Antibody mutations at the surface of an SMI1 / KNR4 protein

The target is a bacterial protein of the SMI1 / KNR4 family: MSIIGFGMATEETVRNFEQHIGFSLPDDYKQFLIEYNGGTPQVRYSTFTVEALSEIIPLDVLYGLGIDSEMDLQDWNDEYRSDLLSNSIIIGRDPGTGMVVLINDAEIKGVFYWDHSLFFNQSNEEENVYKICDSFQEFINQLKKP

The starting antibody Fv has heavy (HC) and light (LC) chains, each numbered sequentially: VH: QVQLQESGPGLVKPSETLSLTCTVSGFSVRLGFGHWVRQAPGKGLEWLGVISLRIGPLYNTPFTSRLTISVDTSKNQFSLKLSSVTAADTAVYYCARERYLTFDHWGQGTLVTVSS VL: EIVLTQSPDFQSVTPKEKVTITCRASQSVVIFLHWYQQKPDQSPKLLIKHASSLESGIPSRFSGSGSGTDFTLTINSLEAEDAATYYCQQGYDYPETFGQGTKLEIK

All structures and outcomes here are computed predictions, unverified by measurement.

What happens with HC Phe33 to Leu and HC Leu53 to Thr? The phenylalanine rests on target Gly96, while HC Leu53 has no lasting contact.

Prediction: The pair outperforms the start in silico and becomes the incumbent, the design that subsequent mutations build on. HC Leu33 reaches target Gly96 and Thr97, and HC Thr53 stays unengaged. Leucine may fit this loop better, but neither mutation is tested alone.

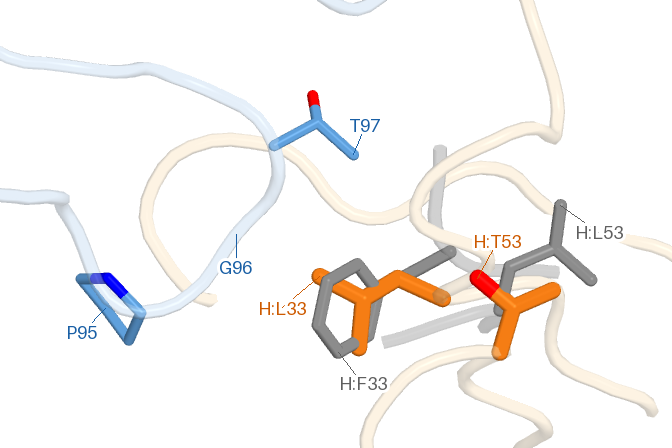
HC Phe33 to Leu and Leu53 to Thr with target Pro95, Gly96 and Thr97, showing old side chains in gray, new in orange and target residues in blue. These views use one predicted model apiece and draw its polar contacts as dashes; the discussion ignores those that don't recur across predictions.

How about HC Leu33 to Tyr with HC Leu101 to Asn? The first leucine touches target Gly96 and Thr97, the second Tyr45, Pro58 and Pro95.

Prediction: Binding is predicted to diminish sharply. No reliable pose emerges, so contacts cannot show which mutation is responsible.

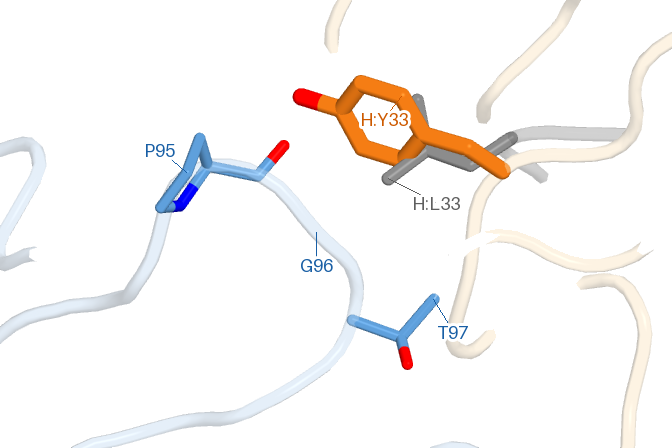
HC Leu33 to Tyr, overlaid on the earlier pose, with target Pro95, Gly96 and Thr97.

What follows from HC Phe27 to Lys, Leu31 to Tyr and Tyr100 to Leu? HC Phe27 touches target Ser117; HC Leu31 meets Tyr80, Thr97, Met99 and His116; HC Tyr100 covers Glu55, Ile57 and Tyr113.

Prediction: Together they are predicted to stabilize the complex, and all are kept. HC Lys27 adds target His116, and HC Leu100 meets Ile57 and Asp94. HC Tyr31 lies among target Tyr80, Met99, Trp114 and His116 and hydrogen bonds to Asp83. A ring with a polar tip plausibly suits this aromatic patch and its acidic edge.

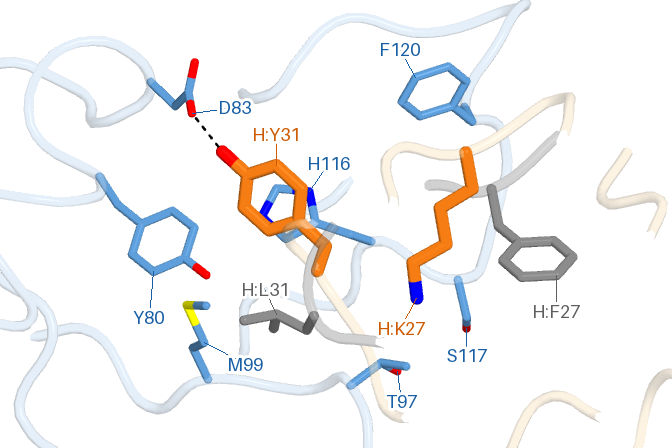
HC Leu31 to Tyr and Phe27 to Lys with target Tyr80, Asp83, Met99, His116 and Ser117.

And HC Leu101 to Asn alone, where the leucine now touches target Tyr45 and Pro95?

Prediction: This candidate is predicted to improve binding and becomes the incumbent. HC Asn101 keeps only target Pro95, while LC His50 gains Pro58, so the benefit may be indirect. The earlier setback now seems to trace to HC Tyr33, although the background differs.

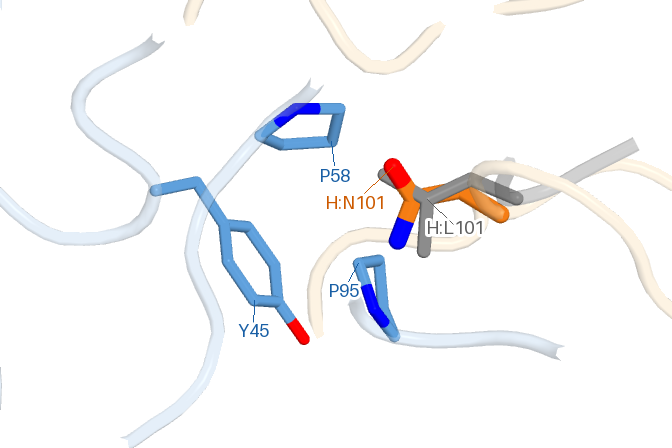
HC Leu101 to Asn with target Tyr45, Pro58 and Pro95.

What does HC Tyr31 to Leu do, replacing the ring that contacts target Tyr80, Asp83, Met99, Trp114 and His116?

Prediction: It underperforms in silico. Leucine retains only target Tyr80 and His116, suggesting that tyrosine's broader packing and hydrogen bond are useful.

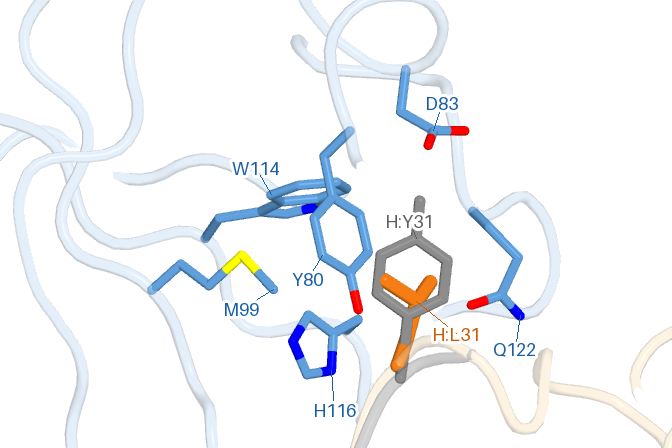
HC Tyr31 to Leu with target Tyr80, Asp83, Met99, Trp114 and His116.

How do HC Lys27 to Phe, HC Ile55 to Arg and LC Gly91 to Ala fare? The lysine hydrogen bonds to the target His116 backbone, the isoleucine lies against Trp76 and Arg93, and the glycine grazes Tyr45.

Prediction: The trio is predicted to impair binding. HC Phe27 moves to target Phe120, and LC Ala91 has no steady partner. HC Arg55 gains a salt bridge to target Glu70 and hydrogen bonds to the Pro95 and Gly96 backbones, but nearby Arg93 may repel it.

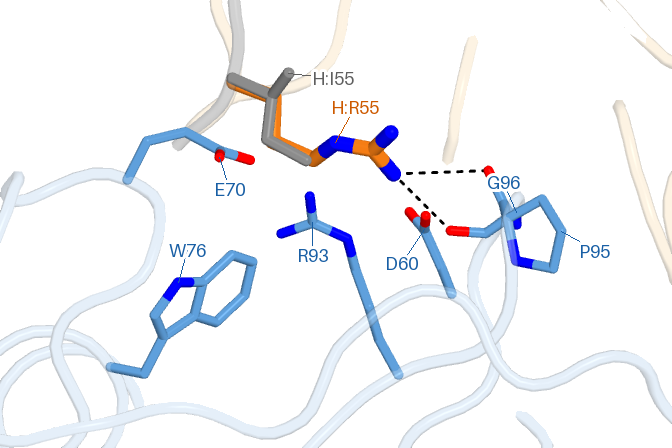
HC Ile55 to Arg with target Glu70, Trp76, Arg93, Pro95 and Gly96.

What about HC Leu33 to Phe, HC Arg54 to Leu and LC Asp93 to Tyr? HC Leu33 brushes target Pro95 and Gly96. The arginine hydrogen bonds to the target Ser69 backbone and lies along helical Asp75, Trp76 and Glu79, while the aspartate pairs with Arg44.

Prediction: This candidate underperforms badly in silico, with no dependable pose. Removing two charges that complement the target may contribute.

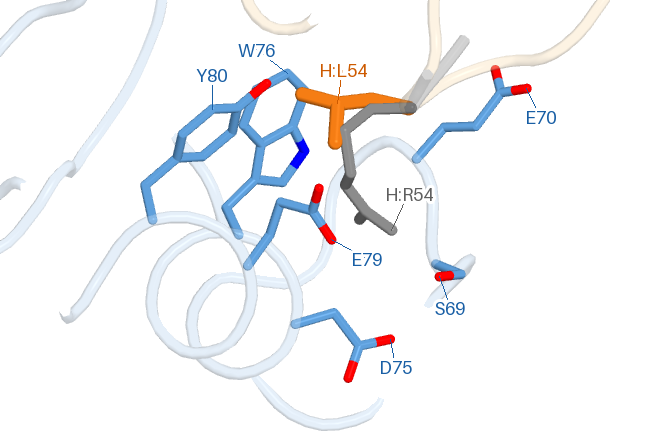
HC Arg54 to Leu, overlaid on the earlier pose, with target Ser69, Asp75, Trp76 and Glu79.

What comes of LC Phe32 to Tyr, which adds a hydroxyl to a ring set against target Tyr45, Pro58 and Pro146?

Prediction: It is predicted to destabilize the complex greatly, leaving the pose uncertain. This mostly nonpolar site may offer the hydroxyl neither room nor a partner.

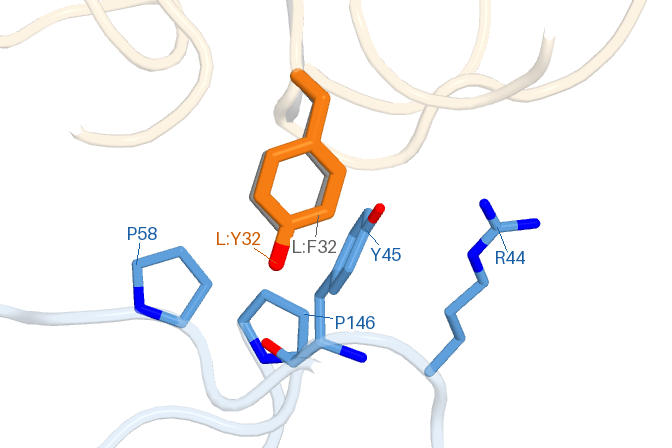
LC Phe32 to Tyr, overlaid on the earlier pose, with target Tyr45, Pro58 and Pro146.

How does HC Lys27 to Phe fare alone, given the lysine's hydrogen bond to the target His116 backbone?

Prediction: Modelled binding diminishes steeply. Phenylalanine touches target Ser117 but cannot supply that bond, and the hydrogen bonds from HC Gly56 to target Glu70 and HC Arg99 to Ser117 also disappear. These losses probably matter, and the companion mutations may have softened the effect earlier.

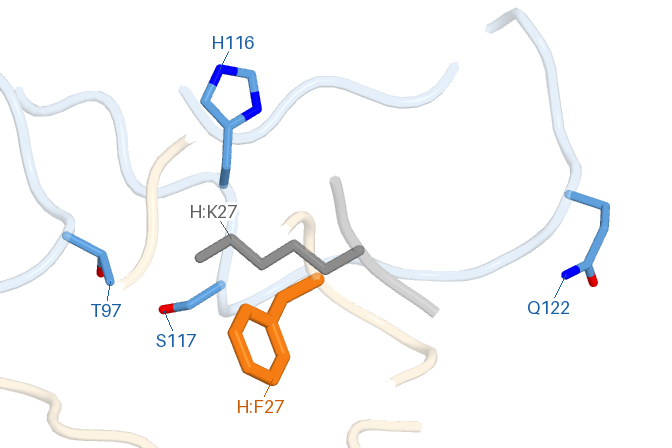
HC Lys27 to Phe with target Thr97, His116, Ser117 and Gln122.

What is the effect of HC Arg99 to Thr? The arginine forms a salt bridge with target Glu55 and a hydrogen bond with Ser117.

Prediction: The mutation is predicted to impair binding severely, and no trustworthy pose results. Threonine likely lacks the charge and reach to serve both partners.

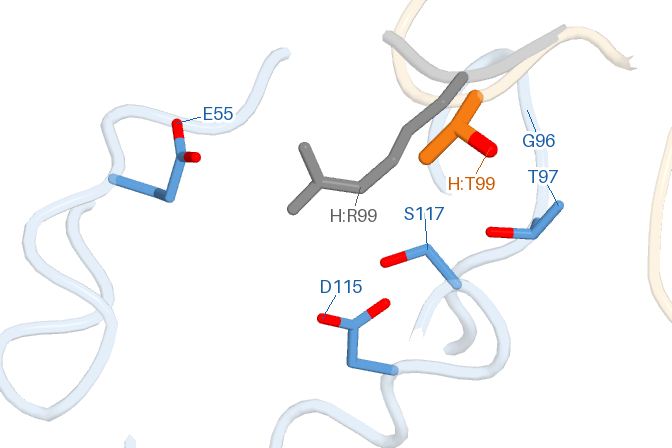
HC Arg99 to Thr, overlaid on the earlier pose, with target Glu55, Asp115 and Ser117.

What if HC Leu33 to Phe accompanies HC Ile55 to Arg? The leucine skims target Pro95 and Gly96, and the isoleucine contacts Trp76 and Arg93.

Prediction: In silico, the pair underperforms by a wide margin. HC Phe33 touches target Gly96 and Thr97. HC Arg55 pairs with target Glu70 but leaves Trp76 and sits near Arg93, while HC Gly56 loses its bond to Glu70. Repulsion and lost contacts may outweigh the salt bridge, though neither mutation is isolated.

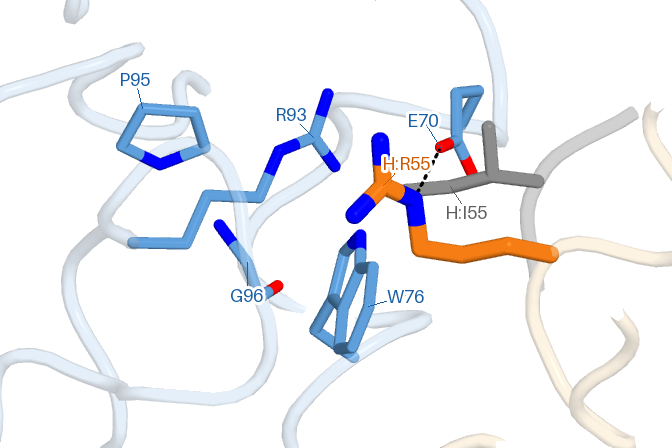
HC Ile55 to Arg with target Glu70, Trp76 and Arg93.

How does a charge reversal, HC Arg97 to Asp, play out? The arginine leans on target Thr97 and Ser117, hydrogen bonding to the latter's backbone.

Prediction: A large destabilization is predicted. Aspartate, probably too short, holds no steady contact, and packing is also lost at target Trp114, His116 and Phe119. The arginine may help support this whole region.

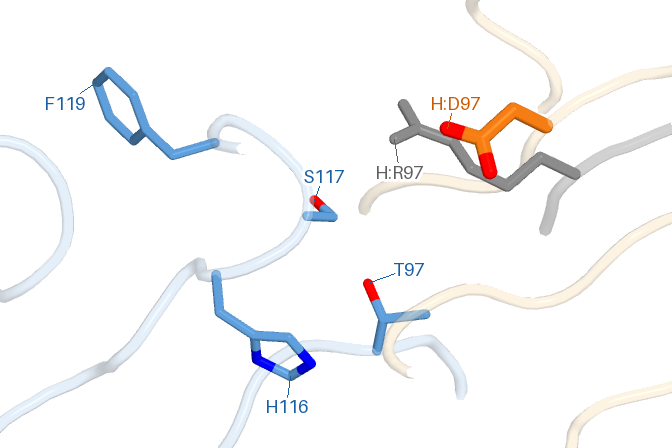
HC Arg97 to Asp with target Thr97, His116, Ser117 and Phe119.

What of HC Tyr31 to Ala with LC His50 to Gln? The tyrosine spans the target's aromatic patch and bonds to Asp83, and the histidine touches Pro58.

Prediction: The combination is predicted to diminish binding greatly. HC Ala31 keeps only target His116, and LC Gln50 just grazes Ile56 and Pro58. Losing the tyrosine likely contributes, as it does with leucine there.

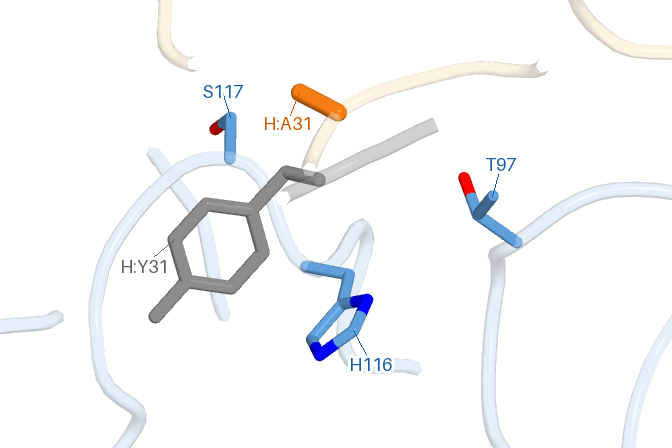
HC Tyr31 to Ala, with the old binder overlaid on the new pose, beside target Thr97, His116 and Ser117.

Where do HC Tyr31 to Gly, HC Arg97 to Glu and LC Phe32 to Trp lead? The tyrosine occupies the target's aromatic patch, the arginine meets Thr97 and Ser117, and the phenylalanine contacts Tyr45, Pro58 and Pro146.

Prediction: The candidate heavily underperforms in silico and cannot be placed reliably. A missing side chain, a reversed charge and a bulkier ring could each contribute.

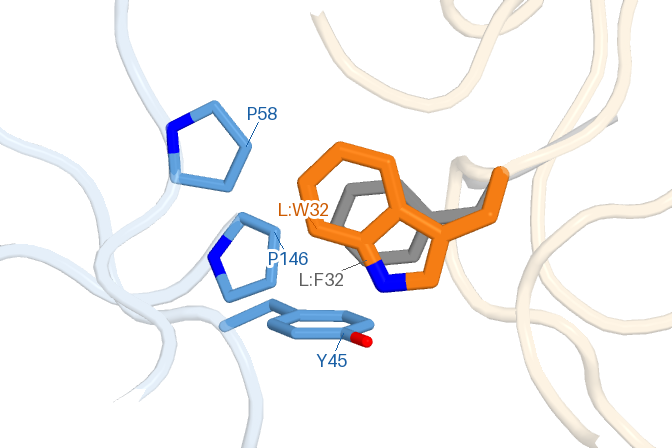
LC Phe32 to Trp, overlaid on the earlier pose, with target Tyr45, Pro58 and Pro146.

What happens when LC Phe32 to Val shrinks the side chain facing target Tyr45, Pro58 and Pro146?

Prediction: Computed binding is strongly impaired, with no credible pose. Valine may be too small to span these rings. Taken with the tyrosine result, this suggests that shape matters alongside nonpolar character.

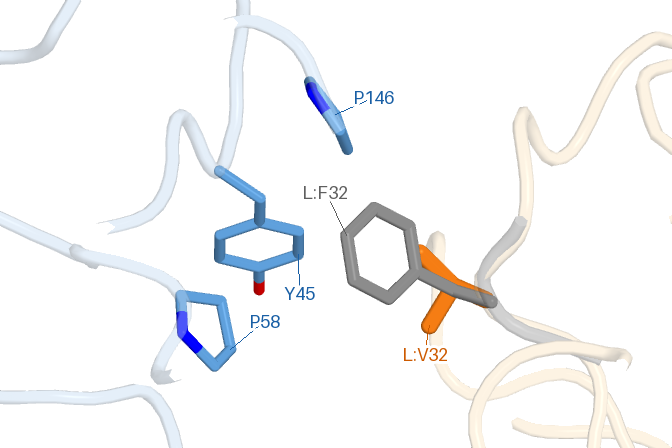
LC Phe32 to Val, overlaid on the earlier pose, with target Tyr45, Pro58 and Pro146.

And HC Arg99 to Tyr, putting a ring where the arginine links target Glu55 and Ser117?

Prediction: It is predicted to destabilize the complex severely, and the pose is unresolved. Neither small threonine nor large tyrosine substitutes, which points to a need for positive charge.

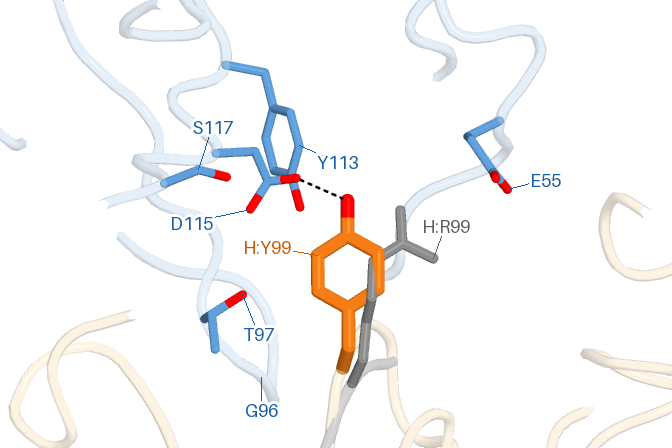
HC Arg99 to Tyr with target Glu55, Tyr113, Asp115 and Ser117.

How do HC Ile55 to Glu, HC Asn101 to Met and LC Phe32 to Met perform? The isoleucine touches target Trp76 and Arg93, the asparagine Pro95, and the phenylalanine Tyr45, Pro58 and Pro146.

Prediction: They greatly underperform the incumbent in silico, without a convincing pose. Losing LC Phe32 is a plausible cause, but the effects cannot be separated.

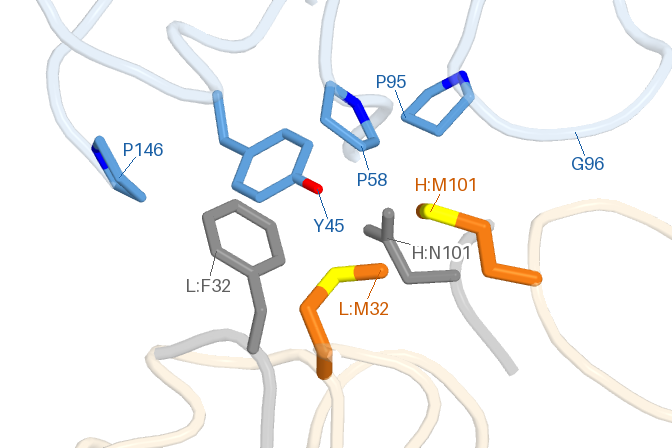
HC Asn101 to Met and LC Phe32 to Met with target Tyr45, Pro58, Pro95 and Pro146.

The best design overall is the fourth candidate, carrying HC Phe27 to Lys, Leu31 to Tyr, Phe33 to Leu, Leu53 to Thr, Tyr100 to Leu and Leu101 to Asn, with LC unchanged. It is predicted to boost binding greatly over the start, and its interface is modelled with moderate confidence.

Its sequence is: VH: QVQLQESGPGLVKPSETLSLTCTVSGKSVRYGLGHWVRQAPGKGLEWLGVISTRIGPLYNTPFTSRLTISVDTSKNQFSLKLSSVTAADTAVYYCARERLNTFDHWGQGTLVTVSS VL: EIVLTQSPDFQSVTPKEKVTITCRASQSVVIFLHWYQQKPDQSPKLLIKHASSLESGIPSRFSGSGSGTDFTLTINSLEAEDAATYYCQQGYDYPETFGQGTKLEIK

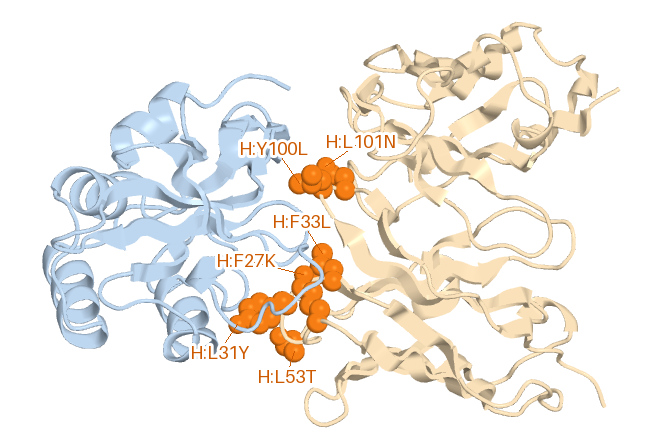
The whole final complex, with the target pale blue, the binder pale orange and side chains that differ from the start as orange spheres.

Against this target, the predictions favor two particular rings: tyrosine at HC 31, for the target's aromatic patch and Asp83, and phenylalanine at LC 32, against target Tyr45, Pro58 and Pro146. They also favor long, positive hydrogen bond donors, with HC Lys27 at target His116, HC Arg97 at Ser117 and HC Arg99 at Glu55. Beside target Pro95, asparagine is preferred to leucine at HC 101.

On the weaker evidence of combined mutations, they favor leucine at HC 33 and 100, HC Ile55 on target Trp76, HC Arg54 along the acidic helix and LC Asp93 opposite target Arg44. They advise against aromatic rings at HC 27 or 33, a smaller residue at HC 31, added positive charge beside target Arg93, loss of the arginines at HC 97 and 99, and even modest changes to LC Phe32.